Designing a nanobody against a Microvirgula hemerythrin-like protein

The binder covers a mostly helical surface of the hemerythrin-like domain-containing protein from Microvirgula, where hydrophobic side chains lie beside charged ones and the chain ends in a loop.

Target sequence: MKRHPLLQSLSREHQPALSLAVRLKRADAGQAVSVFAQLDQPALLTHFEEEERDWLPLLLADDERPLRERTLTEHRQLRAQLAAISDGDSARIADFAAALEAHVRFEERELFPLIERHLPG

Starting nanobody: QVQLQESGGGLVQAGGSLRLSCAASGRTEDIRFMGWFRQAPGTEREFVAAIKIRSGKTYYADSVKGRFTISIDKAKNTVYLQMNSLKPEDTAVYYCAALEISGEGPTSFYWGQGTQVTVSS

Predicted complex (target, then binder):
């Protein structure tokens, strides 16, 4: 399915994030830290900020609020996990990888289609 | 309340150029995106190009990339669409659009009246 042009850059950013998450899930303990170090954390955090600033405000209807709140909740969780891992808690990498993969899939499968209903064309 | 006024349409031969303008007036402070859509007879309205007002980031449909350029004059609240290398398939009514995102009220799309672009072979 073709993504709306206004969301294409965000959707492209999902590809390396998903690839990294899958690699992290498959990594053993020795590899996980080095794979995690390849994550562009500033880009991921900027990605969350763009969604929160530009797109989540479209979702004001009562039946849209669950997806908006889920997005905000998952962004908070992922930010907290990133902070903990960056502070040395490498045991959290596996949970972060699972959460990141699930979050990217949720955005592509549920959040972005909901946003697209607000966009013409 | 936002009003959009398009201008610059007309008849042009294939390979030629046109520049469309869209001036926004009224309460424009919450407009996040401005852009252009087009509709040919018997088709759905399709996205052409958009620009984020604050950042100037631009977005293009694949069919117009490299040929069309969107720009903004913030002082005049006016966006422009420079259309080069025009083809007969670019023939359509072009509509200016603005997306208002306020965070407190409903998200609104505002539409201009449309301007006809006809590209003759």
């Amino acid at each position: 399915m073709k993504r709306h042009p206004l969301l294409q850059s965000l959707s492209r950013e999902h590809q390396p994030a998903l690839s990294l998450a899958v690699r992290l899930k498959r990594a053993d303990a020795g590899q996980a830290v080095s794979v995690f170090a390849q994550l562009d954390q500033p880009a991921l955090l900027t990605h969350f900020e763009e969604e929160e600033r530009d797109w989540l405000p479209l979702l004001l209807a009562d039946d849209e609020r669950p997806l908006r709140e889920r997005t905000l909740t998952e962004h908070r969780q992922l930010r907290a996990q990133l902070a903990a891992i960056s502070d040395g808690d490498s045991a959290r990498i596996a949970d972060f990888a699972a959460a990141l993969e699930a979050h990217v899939r949720f955005e592509e499968r549920e959040l972005f289609p909901l946003i697209e209903r607000h966009l013409p064309g | 309340q936002v009003q959009l006024q398009e201008s610059g349409g007309g008849l042009v031969q294939a390979g030629g150029s046109l520049r469309l303008s869209c001036a926004a007036s009224g309460r424009t402070e919450d407009i996040r995106f401005m852009g252009w859509f087009r509709q040919a007879p018997g088709t759905e309205r399709e996205f052409v190009a958009a620009i984020k007002i604050r950042s100037g980031k631009t977005y293009y449909a694949d069919s117009v990339k490299g040929r069309f350029t969107i720009s903004i004059d913030k002082a005049k609240n006016t966006v422009y669409l420079q259309m080069n290398s025009l083809k007969p398939e670019d023939t359509a009514v072009y509509y200016c659009a603005a997306l208002e995102i306020s965070g407190e009220g409903p998200t609104s799309f505002y539409w201009g009246q449309g301007t006809q672009v006809t590209v003759s072979s």

All structures and outcomes here are computed, and none has been tested experimentally. Numbering runs sequentially along each chain, without an antibody scheme. Edits always refer to the binder, and each variant is built on and compared with the incumbent, the best design so far.

1. Binder Phe33, in CDR1, packs against target Leu6 and Trp55. Would p.Phe33Leu strengthen the grip? Prediction: No, it weakens it, and the starting design stays. The model cannot place this variant confidently. In this setting, the smaller side chain may cover the hydrophobic patch too thinly.

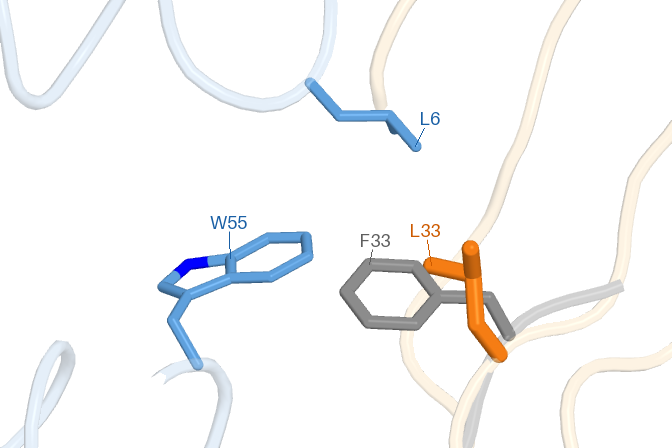
The p.Phe33Leu edit beside target Leu6 and Trp55, with the old side chain gray, the new one orange and target residues blue. Only one of the repeated predictions is pictured each time, with dashes for its possible hydrogen bonds; the description keeps to bonds found in a majority of the models.

2. In CDR1, Arg32 forms a salt bridge with target Asp54 and a hydrogen bond to the target's Arg53 backbone, while Phe33 meets target Leu6 and Trp55. Does p.Arg32Asn with p.Phe33Ile gain or lose affinity? Prediction: It loses affinity and is dropped. No reliable pose emerges, and either the lost charge or the lost ring could be responsible.

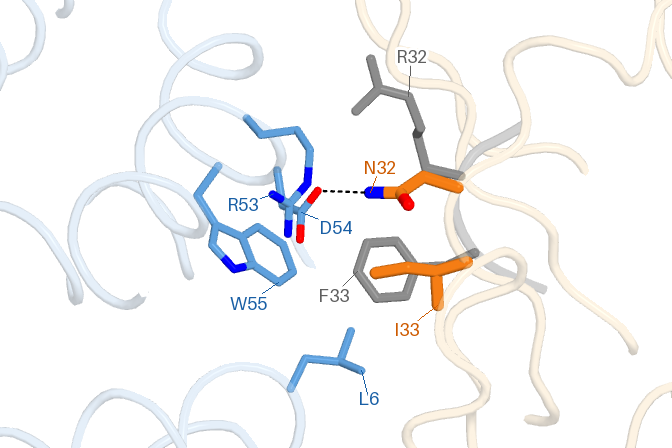
The p.Arg32Asn and p.Phe33Ile edits with target Leu6, Arg53, Asp54 and Trp55.

3. In CDR3, Thr107 rests on target Leu58, and Phe109 on target Leu119 and Pro120. Assuming p.Thr107Val and p.Phe109Asn are introduced, does binding drop? Prediction: No, it rises, and both are kept. Val107 touches target Leu58 and His118, while Asn109 hydrogen-bonds to the His118 backbone and packs on Pro120. Binder Leu99 also reaches that proline, though Phe47 loses target Leu6 and Lys52 its bridge to target Glu50. Either the more hydrophobic valine or the new hydrogen bond may explain the gain.

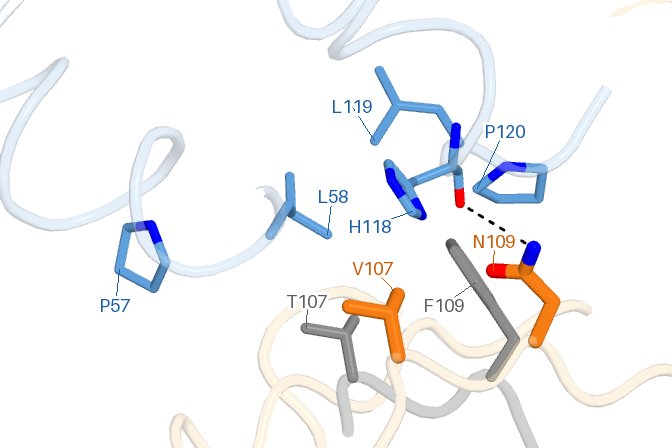
The p.Thr107Val and p.Phe109Asn edits with target Leu58, His118, Leu119 and Pro120.

4. Glu100, in CDR3, has no steady target contact. Would the p.Glu100Ala variant outcompete the incumbent? Prediction: Yes, plausibly, and it takes over. Ala100 makes no lasting contact either, but neighboring Leu99 now packs on target Leu119, suggesting an indirect effect on the loop.

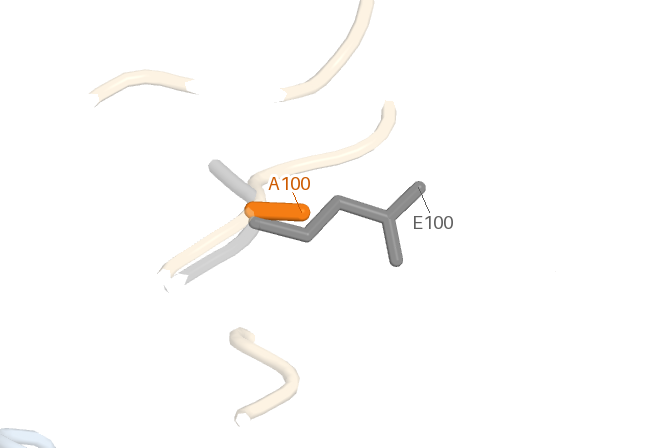
The p.Glu100Ala edit, with no target residue near enough to draw.

5. Phe33 lies against target Leu6 and Trp55, and CDR3's Leu99 against target Leu58, Leu119 and Pro120. Is p.Phe33Trp with p.Leu99Ala better, worse or the same for binding? Prediction: Far worse, so neither is kept. The binder's placement becomes uncertain. Tryptophan may crowd one patch, or alanine may leave a hollow at the other.

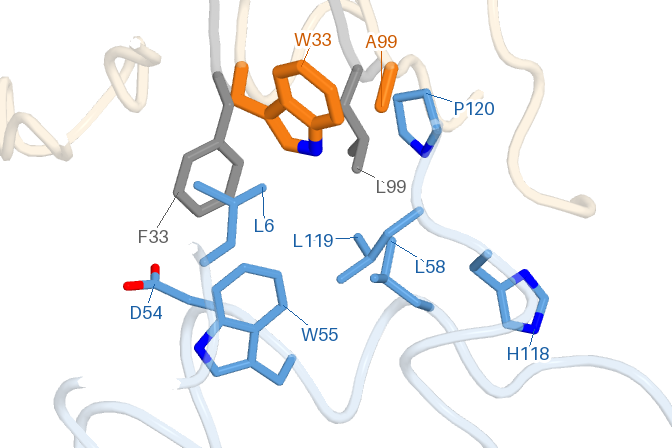
The p.Phe33Trp and p.Leu99Ala edits with target Leu6, Trp55, Leu58, Leu119 and Pro120.

6. Phe33 still contacts target Leu6 and Trp55. How does p.Phe33Leu change affinity in the present incumbent? Prediction: It probably raises it, and is adopted. Leu33 retains only target Leu6, but binder Lys52 now packs on target Trp55 and binder Tyr59 hydrogen-bonds to target Glu50. This same edit loses in the first variant, so the intervening CDR3 edits apparently let the binder benefit from a smaller residue here.

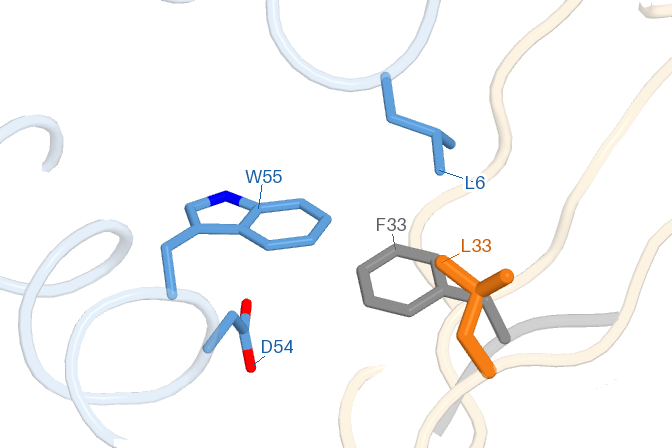
The p.Phe33Leu edit with target Leu6, Asp54 and Trp55.

7. Gly103, in CDR3, makes no sustained contact. Would p.Gly103Ser tighten the hold on the target? Prediction: No, binding stays roughly level, and the incumbent remains. Serine also finds no partner, which probably explains the indifference.

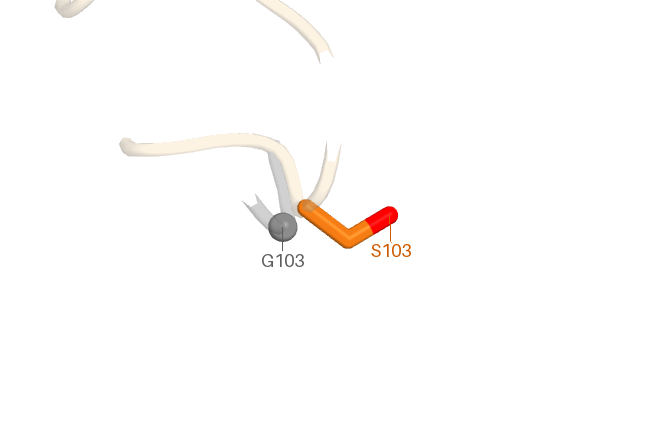
The p.Gly103Ser edit, with no target residue in drawing range.

8. Neither binder Arg54 in CDR2 nor Ser102 in CDR3 steadily touches the target. Does p.Arg54Val with p.Ser102Asp gain or lose affinity? Prediction: Neither; affinity is about conserved, and the pair is set aside. Both replacements stay out of steady contact, so the shift in charge seems to matter little.

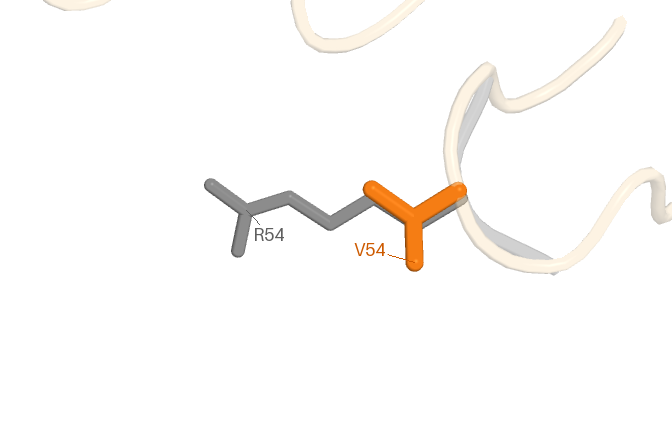
The p.Arg54Val edit, with no target residue close enough to show.

9. Asn109 hydrogen-bonds to the backbone of target His118 and touches target Pro120. If p.Asn109Leu is introduced, does binding drop? Prediction: Yes, sharply, and asparagine stays. The model finds no trustworthy arrangement. Leucine's side chain cannot make that hydrogen bond, and perhaps also lacks the broad packing face of the original phenylalanine.

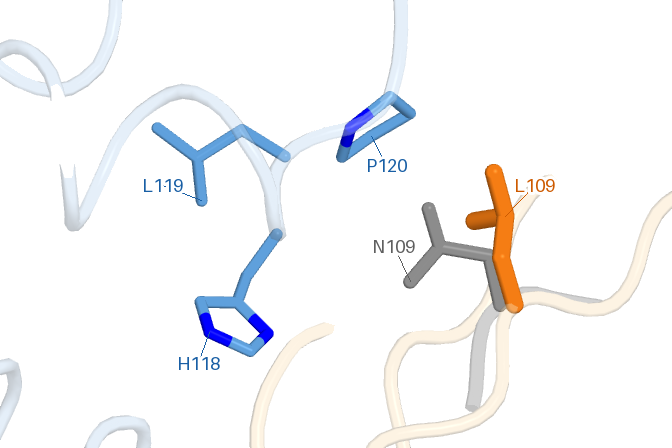
The p.Asn109Leu edit with target His118, Leu119 and Pro120.

10. Ser55, in CDR2, has no steady contact, while Ile101, in CDR3, packs on target Pro57 and Leu58. Would p.Ser55Lys with p.Ile101Glu outcompete the incumbent? Prediction: No, it would plausibly lose by a wide margin, and is discarded. No dependable pose is found. Placing a carboxylate against hydrophobic residues is a likely cost, though the lysine may contribute.

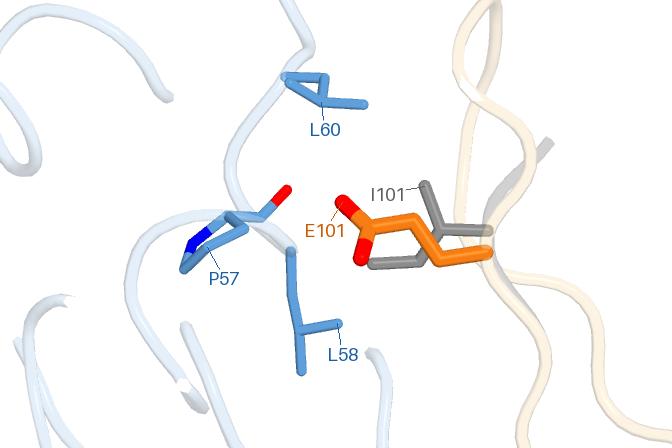
The p.Ile101Glu edit with target Pro57, Leu58 and Leu60.

11. In CDR2, Lys52 forms salt bridges with target Glu50 and Asp54, packs on Asp54 and Trp55, and sits near the like-charged Arg53. Binder Lys57 also pairs with target Glu50, and CDR3's Ser108 has no steady partner. Is the combination of p.Lys52Val, p.Lys57Arg and p.Ser108Asn better, worse or the same for binding? Prediction: Better, and all three carry forward. Val52 packs on target Asp54. Arg57 keeps the bridge to target Glu50 and packs against it, although near target Arg53, while Asn108 remains uninvolved. Binder Leu33 and Tyr59 gain target Trp55, and binder Ser55 gains target Arg53. Closer packing may outweigh the lost bridges, but no single edit can be credited.

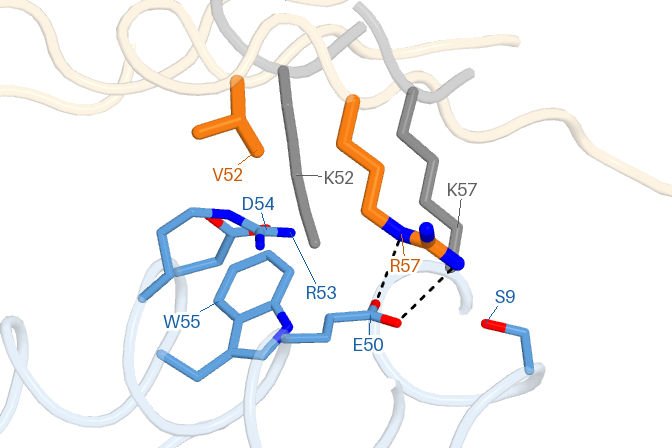
The p.Lys52Val and p.Lys57Arg edits with target Glu50, Arg53, Asp54 and Trp55.

12. By now Arg32 in CDR1 has no steady contact, nor does Pro106 in CDR3. How does p.Arg32Lys with p.Pro106Ile change affinity? Prediction: It probably leaves it unchanged, and the incumbent holds. Neither new residue engages the target, and Arg32's early salt bridge appears to play no further part.

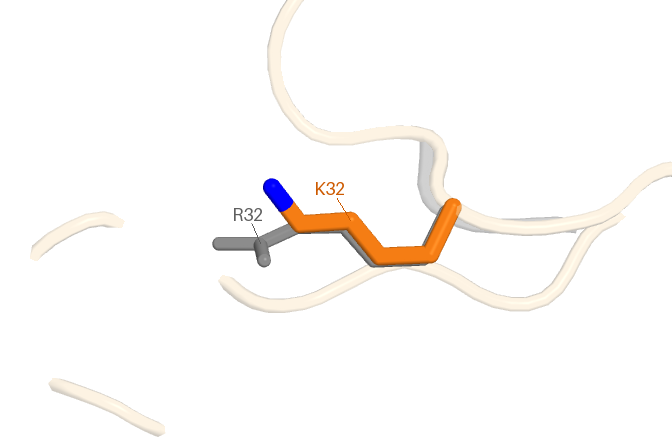
The p.Arg32Lys edit, with no target residue near enough to appear.

13. Ala50, in CDR2, just grazes target Leu6. Would p.Ala50Ser strengthen the grip? Prediction: No, it weakens it, and alanine is retained. Serine grazes the same leucine, while binder Ser55 loses its contact with target Arg53. A hydroxyl may sit poorly in this hydrophobic spot and shift the loop.

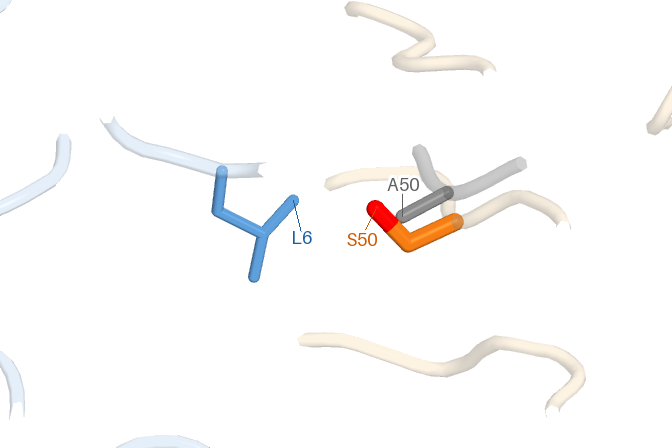
The p.Ala50Ser edit with target Leu6.

14. Gly56, in CDR2, lacks a steady contact, and Glu104, in CDR3, only brushes target Leu60. Does p.Gly56Asp with p.Glu104Arg gain or lose affinity? Prediction: Neither, so the incumbent stands. Asp56 finds no partner and Arg104 brushes the same leucine, suggesting that both charges are peripheral.

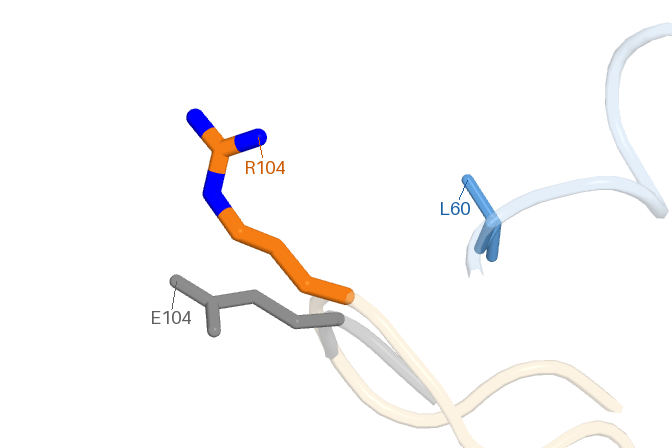
The p.Glu104Arg edit with target Leu60.

15. Ala97, at the base of CDR3, lightly touches target Pro120. With p.Ala97Leu, does binding drop? Prediction: Yes, it drops, and the edit is left out. Leu97 packs on the proline, but framework Trp111 loses target Gly121. The added bulk may nudge the target's tail away.

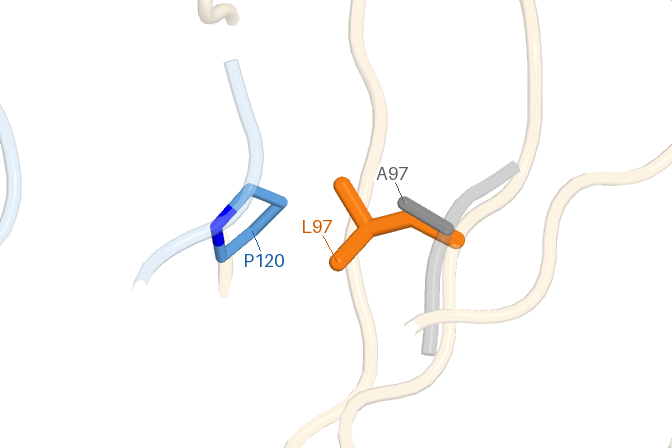
The p.Ala97Leu edit with target Pro120.

16. Binder Ile53 and Arg54, both in CDR2, make no steady contacts. Would p.Ile53Leu with p.Arg54Val outcompete the incumbent? Prediction: Yes, plausibly, and both are kept. Leu53 has no steady contact, Val54 skims target Arg53 and Asp54, and binder Val52 gains target Trp55. The loop may settle more snugly. Val54 appears earlier in a neutral pair on another background, so its own share is unclear.

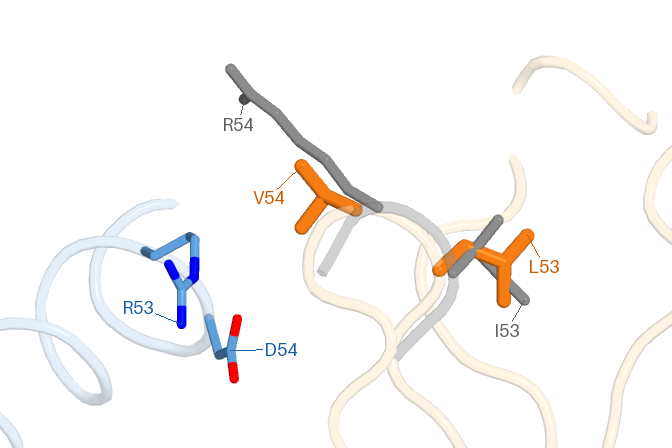
The p.Ile53Leu and p.Arg54Val edits with target Arg53 and Asp54.

This last variant is the best overall, predicted to bind far better than the start and with a confidently modelled interface.

Final nanobody: QVQLQESGGGLVQAGGSLRLSCAASGRTEDIRLMGWFRQAPGTEREFVAAIVLVSGRTYYADSVKGRFTISIDKAKNTVYLQMNSLKPEDTAVYYCAALAISGEGPVNNYWGQGTQVTVSS

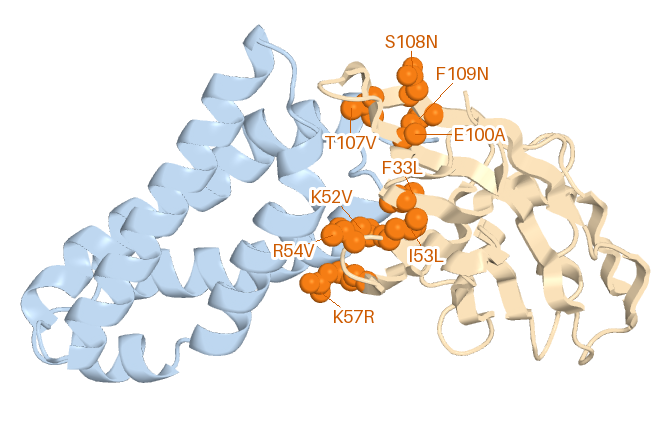
The final complex, with the target pale blue, the binder pale orange and side chains that differ from the start as orange spheres.

What does this target want from a binder? Around target Leu6 and Trp55, the predictions favor hydrophobic packing from binder Leu33, Phe47, Val52 and Tyr59, with leucine at 33 favored only after the CDR3 edits. Target Glu50 and Asp54 suit a positive charge from Arg57 and hydroxyl groups from Tyr59 and Ser55. Framework Asp62 adds a salt bridge to target Arg12.

Along target Leu58, Leu60, His118 and Leu119, the predictions favor aliphatic residues at binder positions 99, 101 and 107, with Asn109 hydrogen-bonding to the His118 backbone. Framework Phe37 and Trp111 cover target Pro120 and Gly121.

They disfavor leucine at binder position 109, added bulk at 97 and a hydroxyl at 50. Shrinking Leu99, placing tryptophan at 33 and charging Ile101 also look risky, although each is tested only alongside another edit.